Swapping residues in a nanobody against a chemotaxis protein

The target is a chemotaxis signal transduction protein from Cyanophyceae.

Target sequence: MNASNIKLLTQPQKNLGDGYLQFELNQNTAAVLLVNFIQEVAVLPLEAITSIPNTSEPILGLMSWRNRIIWVVDLPNILGFESQFYRMGQCNIIVISHQKETIGLMVPEIRGTVRFNSGAIQPPDSQDSHIVPYLNGCIWHENELNLLLNIQAILKSSFLHVK

Starting nanobody, numbered sequentially along the chain: EVQLQASGGGFVQPGGSLRLSCAASGSTSSIDVVGWFRQAPGKEREFVSAIVLKGPAKSYYADSVKGRFTISRDNSKNTVYLQMNSLRAEDTATYYCAPIRPGAGVDAYDYWGQGTQVTVSS

All structures and binding effects described here are computed predictions rather than measurements.

Q: Trial 1 swaps the binder's K to E at position 54 and D to H at position 107. Does this damage binding?

A: It does; predicted binding suffers, and the starting design remains the baseline. Position 54 in CDR2 only grazes target P53 with either residue. In CDR3, D107 forms a salt bridge with target R68 and rests against target K100, whereas H107 has no lasting contact. Losing a negative charge near these basic residues may be the cost.

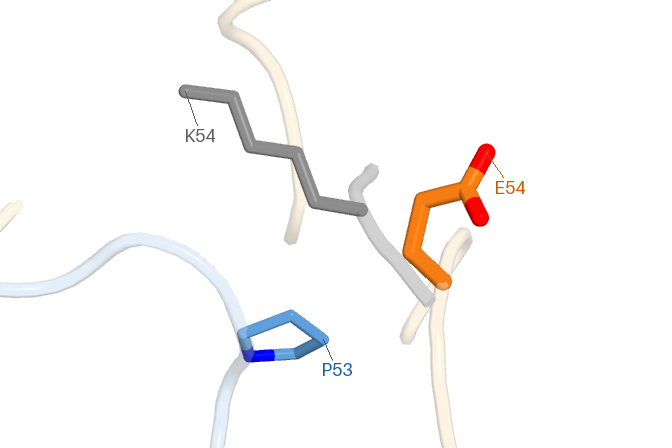
K to E at position 54 beside target P53, with the old side chain gray, the new one orange and the target blue. Dashes in these pictures mark polar contacts in a single prediction; the text goes by what most predictions agree on, which may be fewer bonds.

Q: In trial 2, after I to A at position 100 and D to G at position 107, does binding go down?

A: Yes, predicted binding drops sharply, and the binder cannot be placed reliably. In the baseline, the backbone of binder I100 hydrogen-bonds to target W71. Alanine could keep that bond, so lost bulk, the missing charge at 107 or a floppier CDR3 may be responsible.

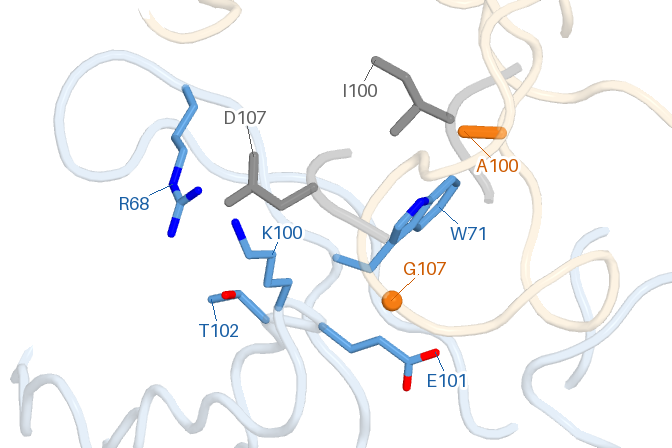
I to A at position 100 and D to G at position 107, overlaid on the earlier pose near target R68, W71 and K100.

Q: Trial 3 makes D to L at position 32, V to Y at position 52 and I to S at position 100. Is affinity pushed up or down?

A: Far down, in the prediction, with no convincing complex. Binder D32 in CDR1 and V52 in CDR2 both lie against target I52. Tyrosine may crowd that spot, while serine removes hydrophobic bulk from CDR3, but the effects cannot be separated.

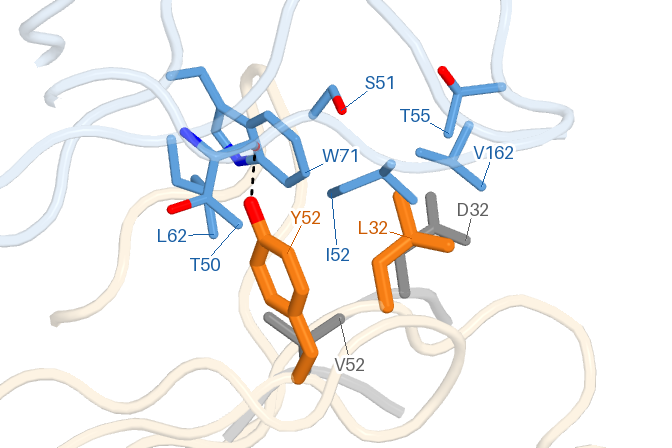
D to L at position 32 and V to Y at position 52, with target I52, L62 and W71.

Q: Is trial 4, with S to T at position 30, V to A at position 33 and D to W at position 107, bad news for binding?

A: Yes, modelled binding suffers badly, and no dependable pose emerges. Binder S30 only brushes the target's C-terminus, but V33 nestles against target L62 and W71. Alanine may underfill that hydrophobic patch, while tryptophan puts a large neutral ring in place of the acid facing target R68.

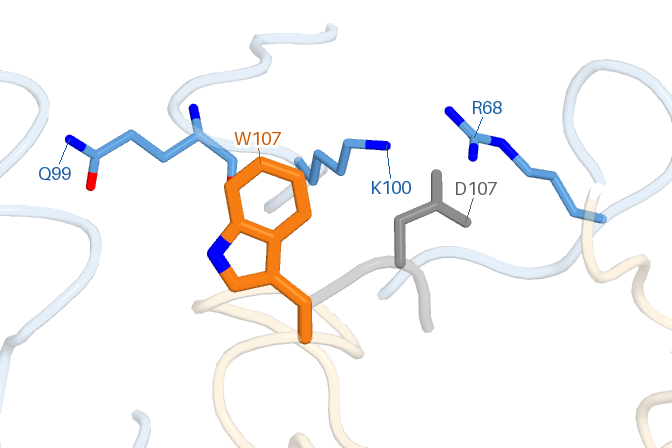
D to W at position 107, overlaid on the earlier pose near target R68, Q99 and K100.

Q: Trial 5 swaps D to Y at position 32 and D to E at position 107. Does this harm binding?

A: It doesn't; predicted binding improves, and both swaps enter the baseline. Where D32 meets only target I52, Y32 also reaches target N54, T55, W71 and V162 and hydrogen-bonds to the N54 backbone. Hydrogen bonds also appear from binder K58 to target T50 and from binder A104 to target L155.

E107 keeps the charge but loses its predecessor's contacts, including the salt bridge. Tyrosine's broad ring and hydroxyl are therefore the likelier source of the gain, though neither swap is tested alone.

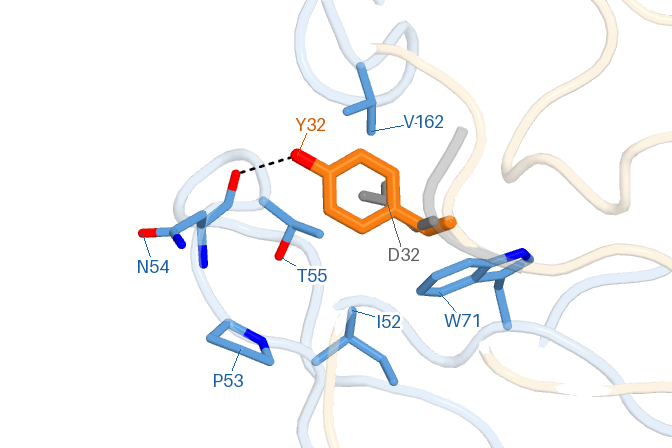
D to Y at position 32 among target I52, N54, T55, W71 and V162.

Q: In trial 6, after V to D at position 52, P to D at position 102 and G to L at position 103, does binding fall?

A: Yes, it is predicted to fall steeply, leaving the pose uncertain. Binder V52 touches target I52, and P102 sits among target I59, W71, L160 and V162. Burying acids against such hydrophobic residues is probably costly. Leucine may also lack room at 103, where glycine skims the target.

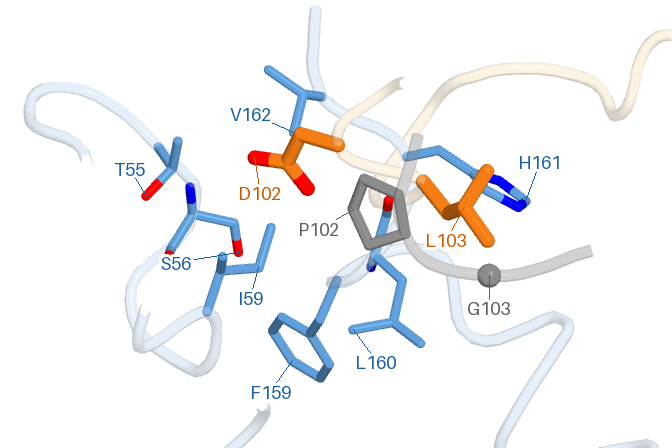
P to D at position 102 and G to L at position 103, overlaid on the earlier pose near target I59, L160 and V162.

Q: Trial 7 makes G to V at position 55, I to Y at position 100 and Y to N at position 109. Which way does affinity move?

A: Down, by a large computed margin. Y100 still touches target I69, bonds to its backbone and reaches target L62, but the backbone hydrogen bond to target W71 disappears. The binder shifts, and its Y32 leaves target T55 and V162. Positions 55 and 109 lose only faint contacts, so the larger ring at 100 may be what unseats the binder.

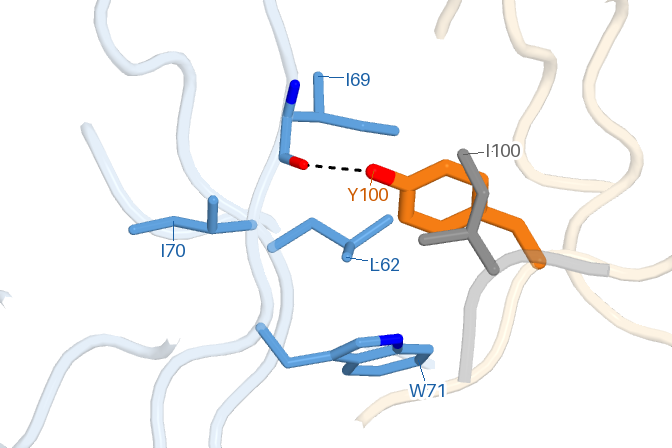
I to Y at position 100 beside target L62, I69 and W71.

Q: Is trial 8, with S to K at position 30, R to H at position 101 and E to Q at position 107, bad news?

A: Yes, predicted binding weakens. H101 gains contact with target V162, while K30 and Q107 merely graze the target. However, backbone hydrogen bonds from binder I100 to target W71 and from binder A104 to target L155 are lost. A less well seated CDR3, or the neutralized charge at 107, could explain the decline.

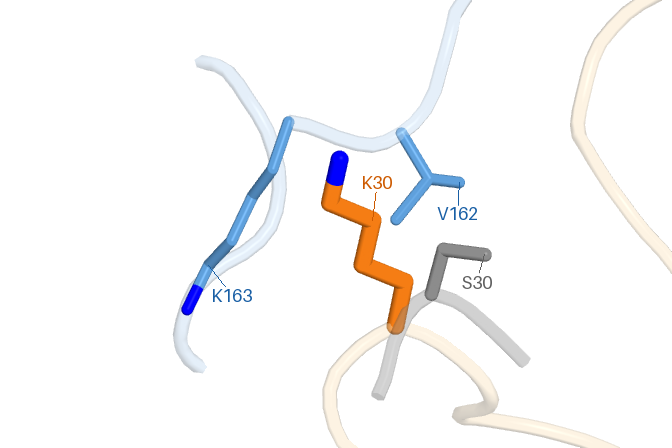
S to K at position 30 near target V162 and K163.

Q: Trial 9 swaps R to L at position 101, P to A at position 102 and G to S at position 105. Is binding damaged?

A: It isn't; modelled binding improves, and all three swaps join the baseline. R101 hardly reaches target W71, whereas L101 hydrogen-bonds to it through the backbone. A102 keeps target W71 and trades proline's contacts with target I59, L160 and V162 for T55. S105, unlike the unengaged glycine, lies against target E101 and hydrogen-bonds to the backbone of target T102.

The pose shifts, with binder Y32 gaining target P53 while leaving T55 and V162. Removing proline's rigid ring may let CDR3 settle around target W71, but the credit belongs to the swaps as a group.

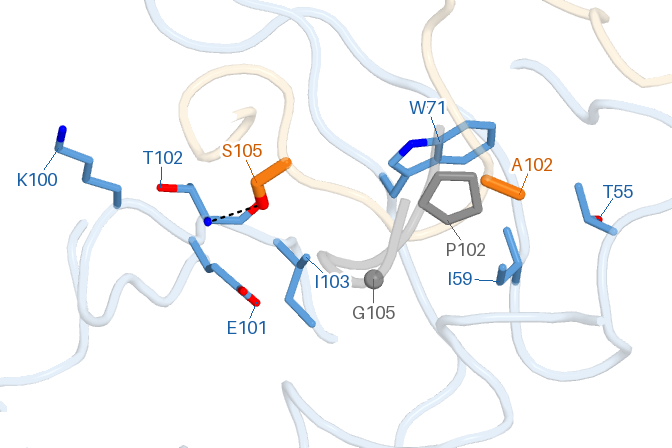
P to A at position 102 and G to S at position 105 near target W71, E101 and T102, with the old binder overlaid on the new pose.

Q: In trial 10, after I to L at position 100, L to G at position 101 and S to G at position 105, does binding go down?

A: Yes, predicted binding plunges, with no trustworthy pose. The swaps alter binder I100 and L101, which both engage target W71, and remove the serine that bonds to target T102. The added glycines may leave the loop too flexible.

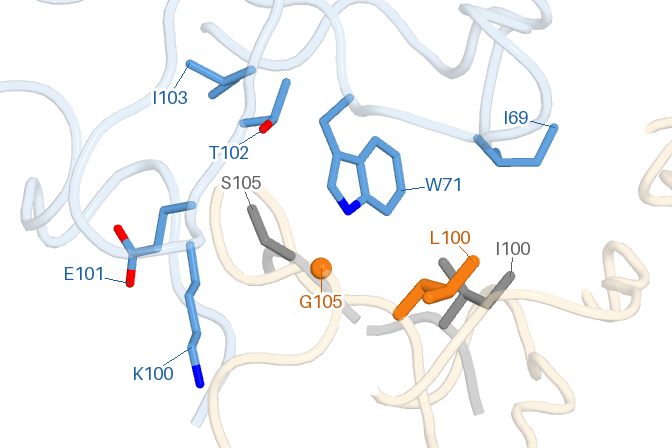
I to L at position 100 and S to G at position 105, with target I69, W71, E101 and T102.

Q: Trial 11 makes A to V at position 102 and E to Y at position 107. Does affinity rise or fall?

A: It falls a long way in the model. V102 reaches target I59 and V162, but binder I100 and A104 lose contacts with target W71, and S105 loses its bond to target T102. E107 forms a salt bridge with target R68 in this baseline, and tyrosine keeps only the packing. Both a displaced loop and the lost charge may contribute.

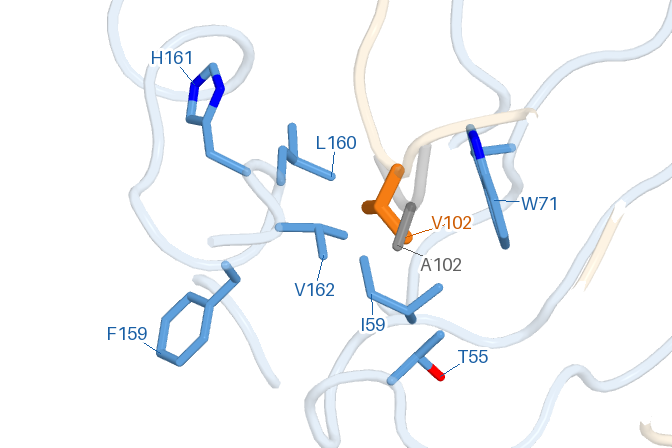
A to V at position 102 among target T55, I59, W71 and V162.

Q: Is trial 12, with V to S at position 52 and P to E at position 56, bad news for binding?

A: Yes, binding is expected to suffer greatly. S52 scarcely meets target I52, which valine packs against, and E56 loses proline's contact with target T50. Framework Y60 now leans on that threonine without hydrogen-bonding to it. This part of CDR2 seems to prefer compact nonpolar residues.

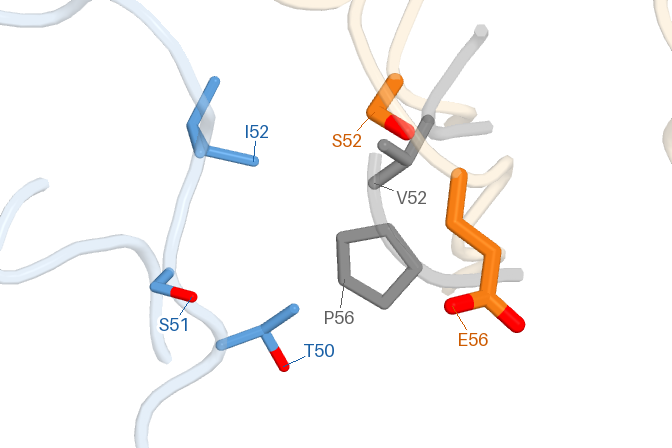
V to S at position 52 and P to E at position 56 beside target T50, S51 and I52.

Q: Trial 13 swaps G to Y at position 55, A to L at position 104 and A to G at position 108. Does this hurt binding?

A: It does; predicted binding is much weaker. Y55 finds no stable partner, G108 loses alanine's contact with target K100, and binder A102 leaves target T55. Yet L104 keeps the backbone bond to target W71, and binder K54 gains hydrogen bonds to target S51. The contacts do not explain so large a loss.

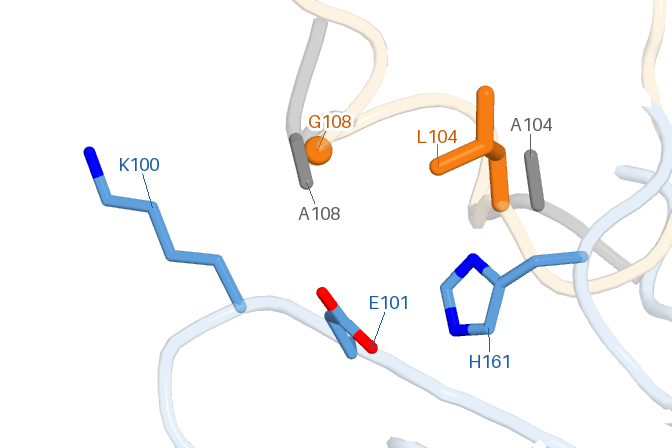
A to L at position 104 and A to G at position 108, with target K100, E101 and H161.

Q: In trial 14, after G to S at position 55 and S to R at position 105, does binding drop?

A: Yes, computed binding drops heavily, and the binder's placement is unclear. Arginine might seem a match for target E101, but it may be too long for the spot where serine bonds to target T102. Binder G55 only brushes target P53, though its backbone freedom could matter to CDR2.

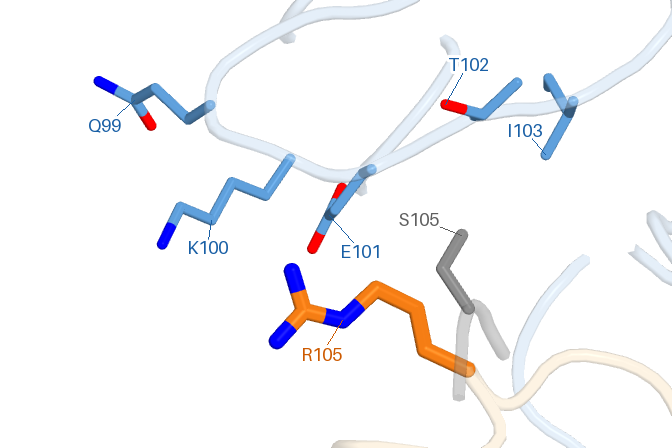
S to R at position 105 near target K100, E101 and T102.

Q: Trial 15 makes I to E at position 100 and A to P at position 102. Is affinity pushed up or down?

A: Strongly down, by prediction. E100 touches target I69 instead of W71, and P102 regains target I59 and V162. Meanwhile, binder L101 and A104 lose their backbone bonds to target W71, and S105 its bond to target T102. The recovered packing apparently cannot replace this network.

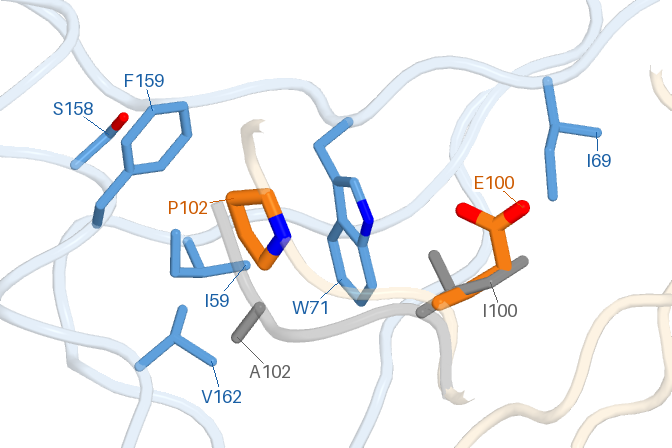
I to E at position 100 and A to P at position 102 near target I59, I69 and W71, with the old binder overlaid on the new pose.

Q: Is trial 16, with L to W at position 101, A to L at position 102 and E to T at position 107, bad news?

A: Yes, predicted binding is far poorer, and no reliable complex is found. The larger residues may crowd the loop beside target T55 and W71, and threonine cannot replace glutamate's salt bridge with target R68.

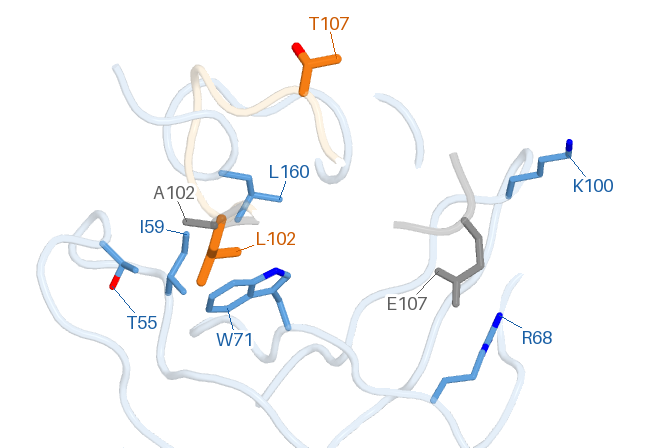
A to L at position 102 and E to T at position 107, overlaid on the earlier pose near target T55, R68 and W71.

Q: Trial 17 swaps A to I at position 102 and A to S at position 104. Does this damage binding?

A: It does; modelled binding suffers severely. I102 exchanges target T55 for I59 and L160, while S104 loses the backbone bond to target W71 and only grazes target E101. The pose shifts, and binder Y32 loses its hydrogen bond to target N54. Extra bulk at 102 may again be displacing the loop.

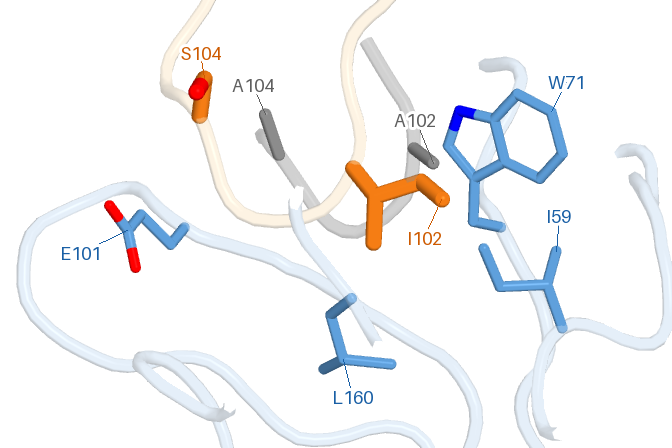
A to I at position 102 and A to S at position 104 near target I59, W71, E101 and L160, with the old binder overlaid on the new pose.

The best design is the baseline from trial 9, carrying Y32, L101, A102, S105 and E107. It is predicted to bind far better than the start, with moderate confidence in its interface.

Final sequence: EVQLQASGGGFVQPGGSLRLSCAASGSTSSIYVVGWFRQAPGKEREFVSAIVLKGPAKSYYADSVKGRFTISRDNSKNTVYLQMNSLRAEDTATYYCAPILAGASVEAYDYWGQGTQVTVSS

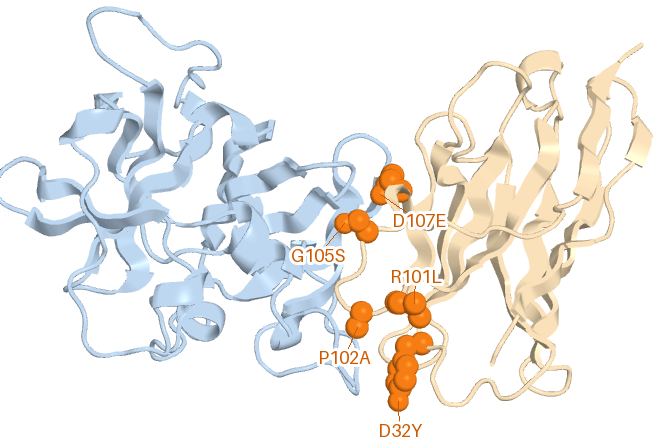
The final complex, with the target pale blue, the binder pale orange and side chains that differ from the start as orange spheres.

The predictions favor a CDR3 fitted closely around target W71, with isoleucine at 100, a small alanine at 102 and backbone hydrogen bonds from 101 and 104. They also favor a small hydrogen-bonding residue at 105 for target T102 and an acid at 107 near target R68. Around target I52, they favor tyrosine at 32 and compact hydrophobic residues at 33 and 52. Binder P56, K58 and Y60 meet target T50, while the unchanged framework residues F47 and D63 cover target N67 to I69.

The predictions disfavor replacing binder I100 or G55, adding bulk at 102 or 105, removing the charge at 107, and putting polar or large residues at 52. Every trial combines swaps, so these preferences are inferences. Together they suggest avoiding extra packing that comes at the expense of the hydrogen bonds to target W71.